The target is the UPF0235 protein MICA_1917 from Micavibrio aeruginosavorus: MARNNDLNGAVLHIRLSPGASSDGFRGWMTDEQGRDVLKISVTAIAENGKANEALIKLLSKTLKHPKTAIEIRSGHTDRNKVLYFDGLAADTLASRLPR

The starting binder is a 126-residue nanobody: EVQLQASGGGLVQAGGSLRLSCAASGRTSSLFKMAWFRQAPGKEREFVTAINLFSGTPSYTDSVKGRFTISRDNAKNTVYLEMNSLKPEDTAVYYCATTLGYSPRAVSEESAYDYWGQGTQVTVSS

The site centers on the target's strands, where Leu12 and Trp28 offer nonpolar surface alongside the charged Asp36. The binder's Phe32 and Tyr102 both lie against Trp28 and Asp36, while its Lys33 and Asn52 make polar contacts with that same aspartate. Residues are numbered sequentially along each chain, without an antibody numbering scheme.

All structures and effects on binding here are computed, and none has been tested experimentally. Each variant is built from the best design so far, the incumbent, and compared with it.

For the variant with Tyr102→Leu and Tyr113→Phe, predicted affinity declines sharply. Both positions are in CDR3. Tyr102 had packed against the target's Leu12, Trp28 and Asp36 and hydrogen-bonded to the backbone of His13 and Asp36, whereas Tyr113 had no consistent contact. The variant cannot be placed reliably on the target. Losing the ring and hydroxyl at 102 is the likelier cause, though the paired replacements leave that unproven.

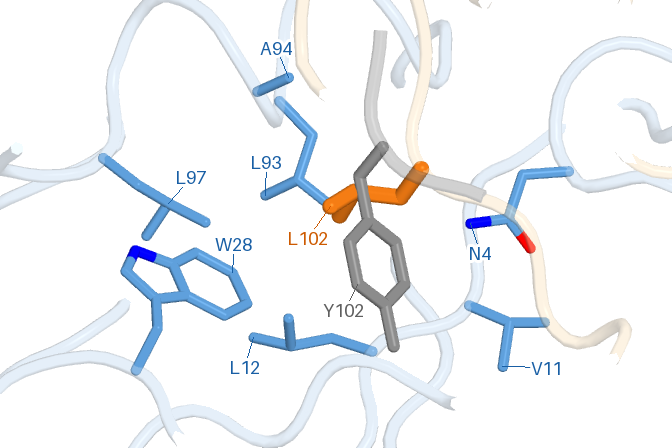
Tyr102→Leu, with the old side chain in gray, the new one in orange, and target residues including Leu12, Trp28 and Leu97 in blue. Only one of the repeated predictions is pictured each time, with dashes for its possible hydrogen bonds; the text counts only contacts that most of the models share.

The Phe32→Tyr and Asn52→Val variant of the binder loses predicted affinity, and its binding geometry is uncertain. Tyrosine adds a hydroxyl to the CDR1 ring that rested on the target's Trp28 and Asp36, while valine removes the CDR2 amide that hydrogen-bonded to Asp36. Either could be responsible.

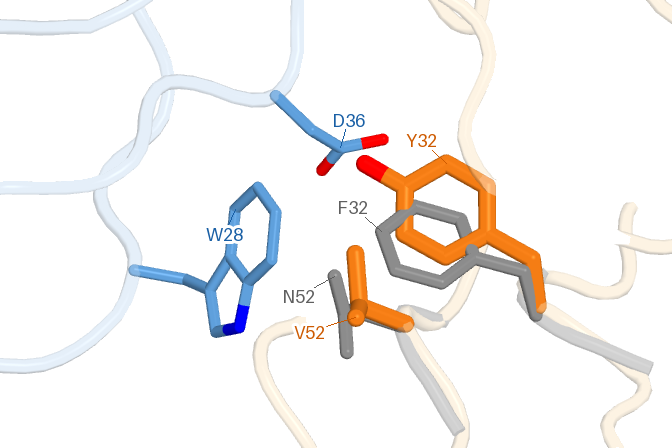
Phe32→Tyr and Asn52→Val, laid onto the incumbent's pose beside target Trp28 and Asp36.

As for Lys33→Val, the modeled binder ends up binding far worse. This CDR1 lysine formed a salt bridge with the target's Asp36, which a short, uncharged valine cannot do. No dependable pose emerges, plausibly because covering a carboxylate is costly without a positive partner.

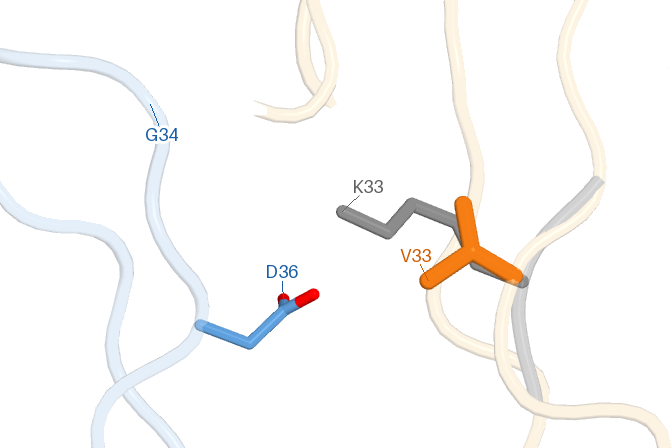
Lys33→Val, overlaid on the incumbent's pose near target Gly34 and Asp36.

With Leu100→Tyr and Ala106→Ser installed in CDR3, the nanobody is expected to prove an inferior binder. Leu100 had no lasting contact, and Ala106 only grazed the target's Gln33, Gly34 and Arg35. Both replacements add a hydroxyl, but with no trustworthy pose for the variant, the contacts do not explain the loss.

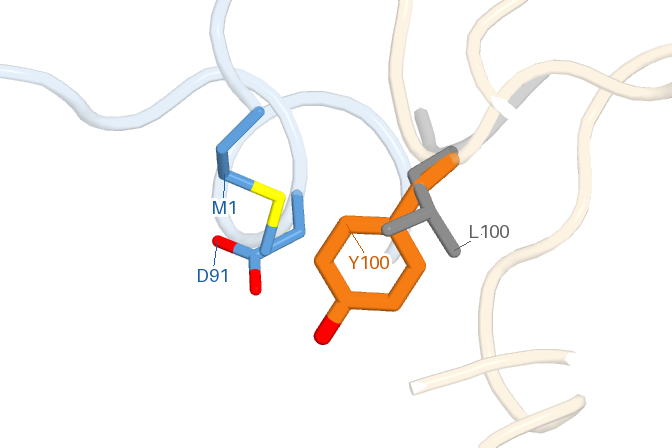
Leu100→Tyr on the incumbent's pose, with target Met1 and Asp91.

If Asp114→Thr is made, the binder is predicted to bind the target worse. The CDR3 aspartate paired with the target's Arg3, and neutral threonine gives up that salt bridge. This probably accounts for the decline, although the new contacts cannot be established.

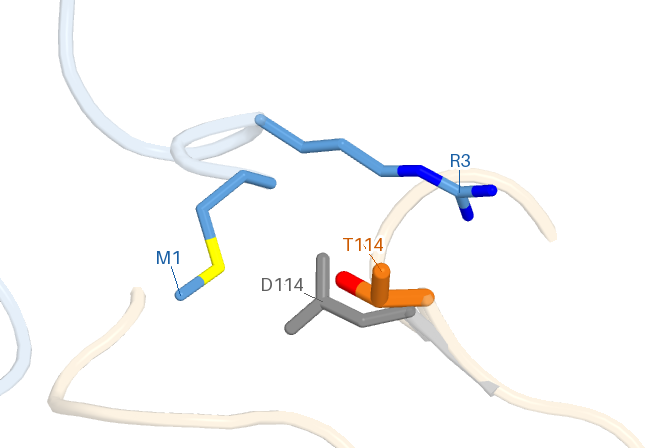
Asp114→Thr, superimposed on the incumbent's pose near target Met1 and Arg3.

Predicted binding after Ala106→Glu is greatly reduced. A light touch on the target's Gln33, Gly34 and Arg35 gives way to an unresolved pose. Glutamate might seem a natural partner for Arg35, but the target's Asp31 is also nearby, and a long, charged side chain may fit poorly here. The starting design remains the incumbent.

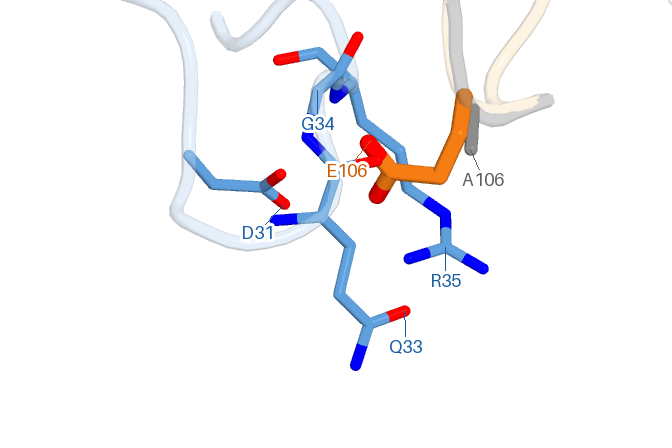
Ala106→Glu on the incumbent's pose, with target Asp31, Gln33, Gly34 and Arg35.

For the variant with Arg27→Tyr and Ala106→Pro, computed affinity improves. Position 27, in CDR1, makes no stable contact before or after. Pro106 packs against the target's Arg35, which alanine only brushed, and the binder's Tyr102 gains contact with the target's Leu97. Proline restricts the backbone and may hold CDR3 in a useful shape, but neither replacement is tested alone. Both carry forward.

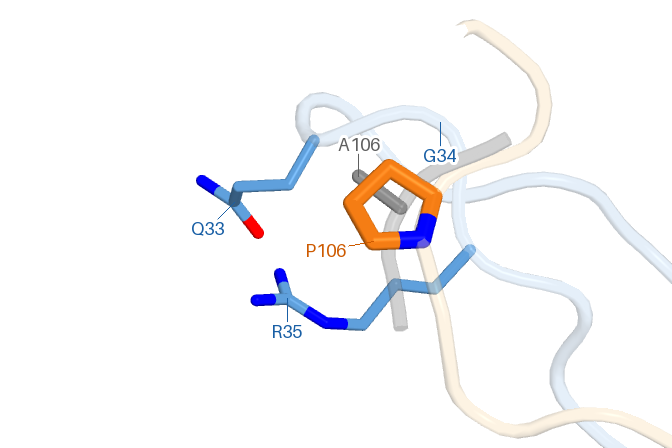
Ala106→Pro beside target Gln33, Gly34 and Arg35.

The Ser55→Asn variant loses a great deal of predicted affinity. In CDR2, Ser55 sat against the target's Trp28, and with asparagine the complex has no well-defined arrangement. The larger amide may not fit where serine's small hydroxyl does.

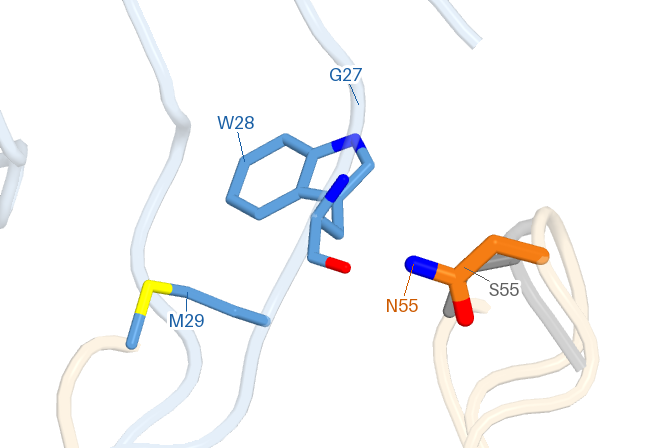
Ser55→Asn, laid onto the incumbent's pose by target Gly27, Trp28 and Met29.

As for Thr57→Ser, the binder ends up binding better in the prediction. This CDR2 threonine only skimmed the target's Trp28 and Thr30, whereas serine hydrogen-bonds to Thr30. Dropping the methyl group may free the hydroxyl to turn toward a partner. Ser57 joins the incumbent.

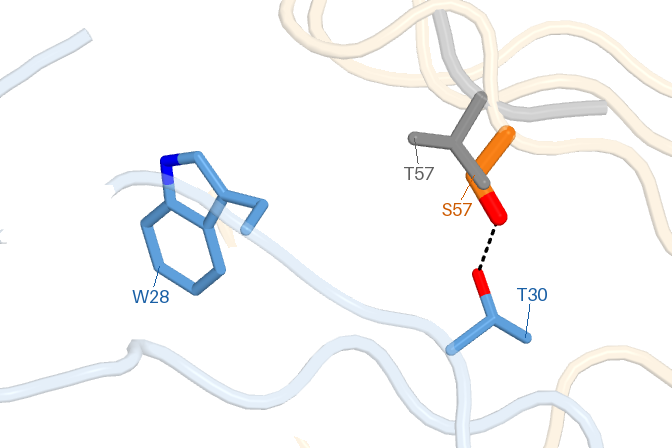
Thr57→Ser with target Trp28 and Thr30.

With Phe32→Ile installed, the nanobody is predicted to be a far inferior binder. Phenylalanine lay against the target's Trp28 and Asp36, and the isoleucine variant finds no convincing placement. Both side chains are hydrophobic, which suggests that the flat shape of the ring matters.

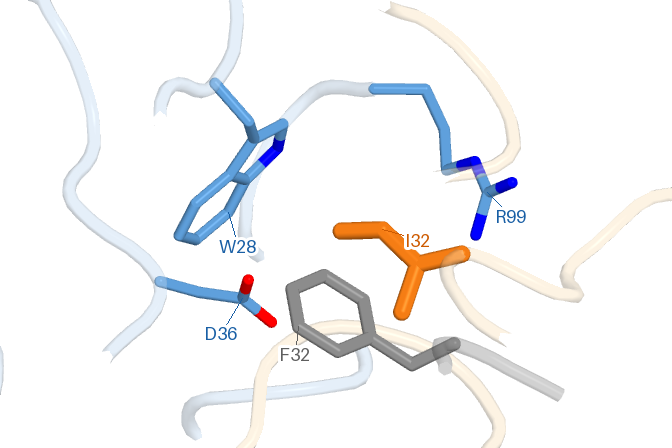
Phe32→Ile near target Trp28, Asp36 and Arg99.

If Tyr102→Gly is made, the binder is expected to bind much worse. Glycine removes the entire side chain that packed against the target's Leu12, Trp28, Asp36 and Leu97 and hydrogen-bonded to the His13 backbone. Without a reliable pose, the fate of this position's backbone hydrogen bond to the target's Arg3 is unknown. As a single replacement, this points directly to Tyr102 as an anchor.

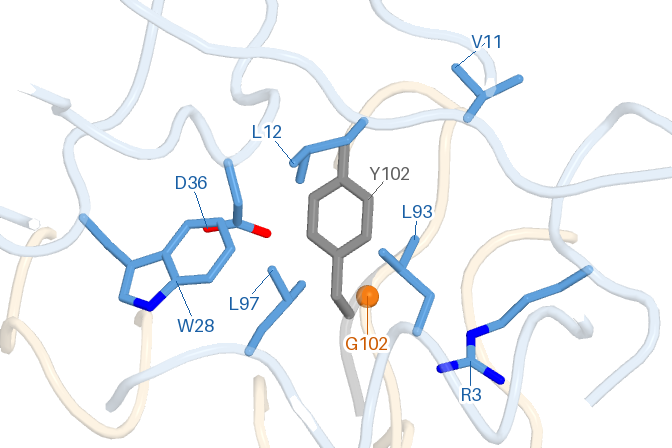
Tyr102→Gly on the incumbent's pose, among target residues including Leu12, Trp28, Asp36 and Leu97.

Modeled binding after Gly101→Val is sharply reduced. This CDR3 glycine made only glancing contact with the target's Arg3 and Ala94, and valine leaves the docking uncertain. A nonpolar side chain that branches right next to the backbone may crowd the spot or distort the loop beside the binder's Tyr102.

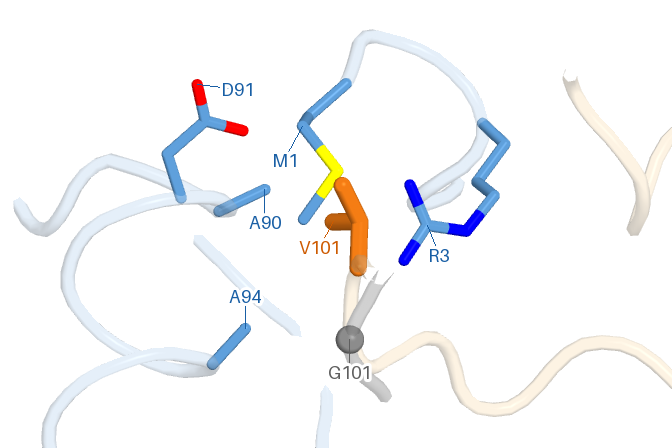
Gly101→Val, overlaid on the incumbent's pose near target Arg3, Asp91 and Ala94.

For the Ser57→Gln variant, predicted affinity holds roughly steady. Glutamine trades the hydrogen bond to the target's Thr30 for packing against Met29, and the binder's Pro104 loses a backbone hydrogen bond to the target's Arg35. The Thr30 bond therefore looks replaceable, and what serine and glutamine share may be freedom from threonine's branching. The incumbent keeps Ser57.

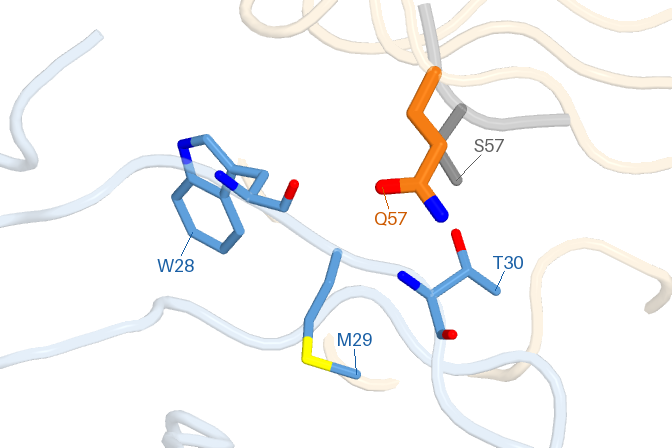
Ser57→Gln alongside target Trp28, Met29 and Thr30.

The Tyr102→His variant suffers a large loss of computed affinity and has no secure pose. Histidine is aromatic, but smaller and more polar than tyrosine. It probably cannot both cover the target's Leu12, Trp28 and Leu97 and reach the His13 backbone, a shortcoming that leucine and glycine would share.

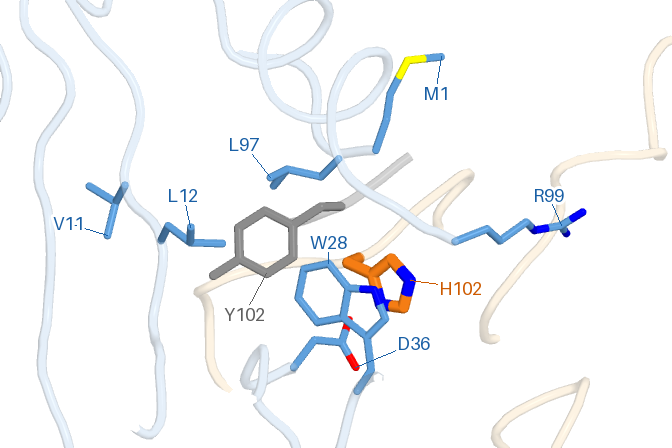
Tyr102→His amid target residues including Leu12, Trp28, Asp36 and Leu97.

As for Gly101→Arg, the modeled binder ends up binding better. Where glycine hardly met the target, arginine forms a salt bridge with Asp91 on a target helix. So position 101 can take a side chain: unlike valine, arginine is slender near the backbone and long enough to reach a complementary charge, which may explain their different outcomes. Arg101 carries forward.

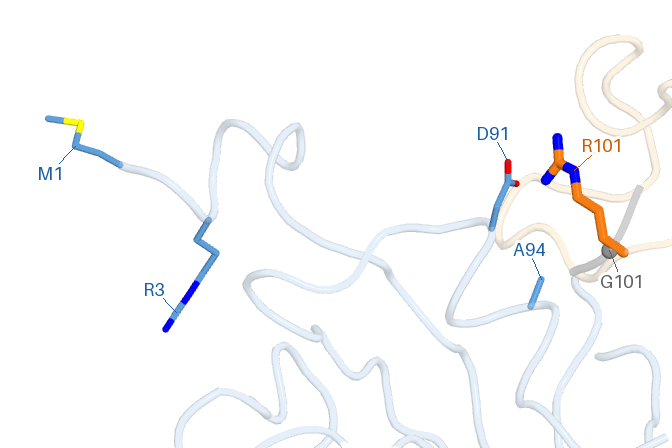
Gly101→Arg with target Met1, Arg3, Asp91 and Ala94.

With Phe32→His installed, the nanobody is expected to prove a much poorer binder. Histidine still lies against the target's Trp28, and it swaps packing against Asp36 for a hydrogen bond to it. Meanwhile, the binder's Ser55 loses the hydrogen bond it makes to the Trp28 backbone in the incumbent. A new hydrogen bond need not be a net gain, and this one may fail to repay the lost bond and the burial of a more polar ring.

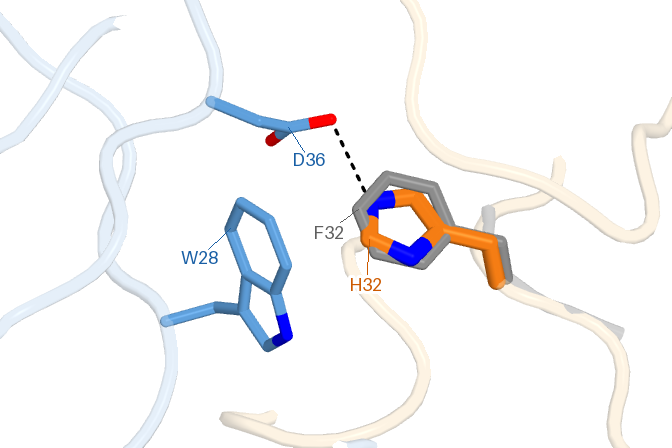
Phe32→His beside target Trp28 and Asp36.

If Phe32→Ile is made again, now alongside Arg101, the binder is predicted to bind far worse. As before, the ring's contacts with the target's Trp28 and Asp36 give way to an ill-defined complex. The added salt bridge apparently cannot make up for the missing phenylalanine.

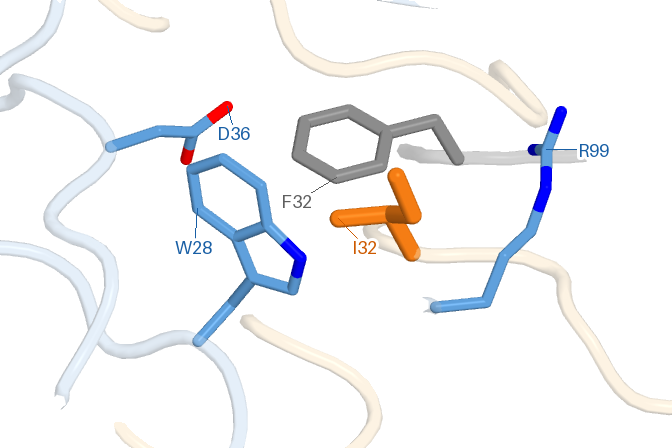
Phe32→Ile in the Arg101 background, with target Trp28, Asp36 and Arg99.

Computed binding after Ser55→Asp is heavily reduced, with no credible pose. Serine both nestled against the target's Trp28 and hydrogen-bonded to its backbone. Aspartate brings a charge, but neutral asparagine also fares badly, so extra bulk or loss of the hydroxyl is the more consistent explanation. Ser55 stays.

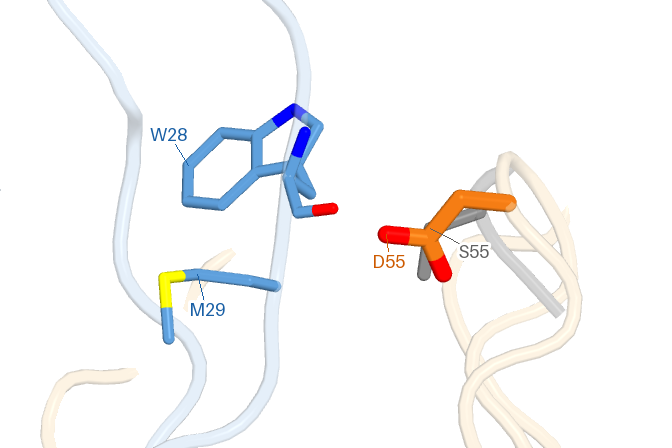
Ser55→Asp, laid onto the incumbent's pose by target Trp28 and Met29.

The best design overall carries Arg27→Tyr, Thr57→Ser, Gly101→Arg and Ala106→Pro. Its interface is modeled with confidence, and it is predicted to bind far better than the starting nanobody.

Its sequence is: EVQLQASGGGLVQAGGSLRLSCAASGYTSSLFKMAWFRQAPGKEREFVTAINLFSGSPSYTDSVKGRFTISRDNAKNTVYLEMNSLKPEDTAVYYCATTLRYSPRPVSEESAYDYWGQGTQVTVSS

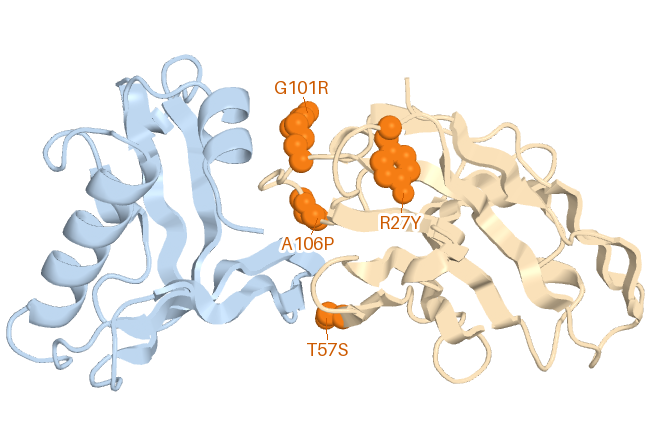
The final complex, with the target in pale blue, the binder in pale orange and the side chains that differ from the start as orange spheres.

The predictions favor a binder that surrounds the target's Trp28 and Asp36 with aromatic rings and polar partners. That means phenylalanine at binder position 32, tyrosine at 102, lysine at 33 for the salt bridge, and a small serine at 55 against the Trp28 backbone. The binder's Asn52, Phe54, Pro104 and Val107 also make contacts, though none is tested alone.

Around that core, the predictions favor arginine at 101 to reach the target's Asp91, and serine or glutamine at 57. Proline at 106 is favored in combination with Tyr27. Aspartate at 114 is preferred to threonine in the starting design, although its salt bridge is not among the final contacts.

The replacements to avoid, by these predictions, are aliphatic or smaller, more polar substitutes for the rings at 32 and 102, loss of the charge at 33, asparagine or aspartate at 55, valine at 101 and glutamate at 106.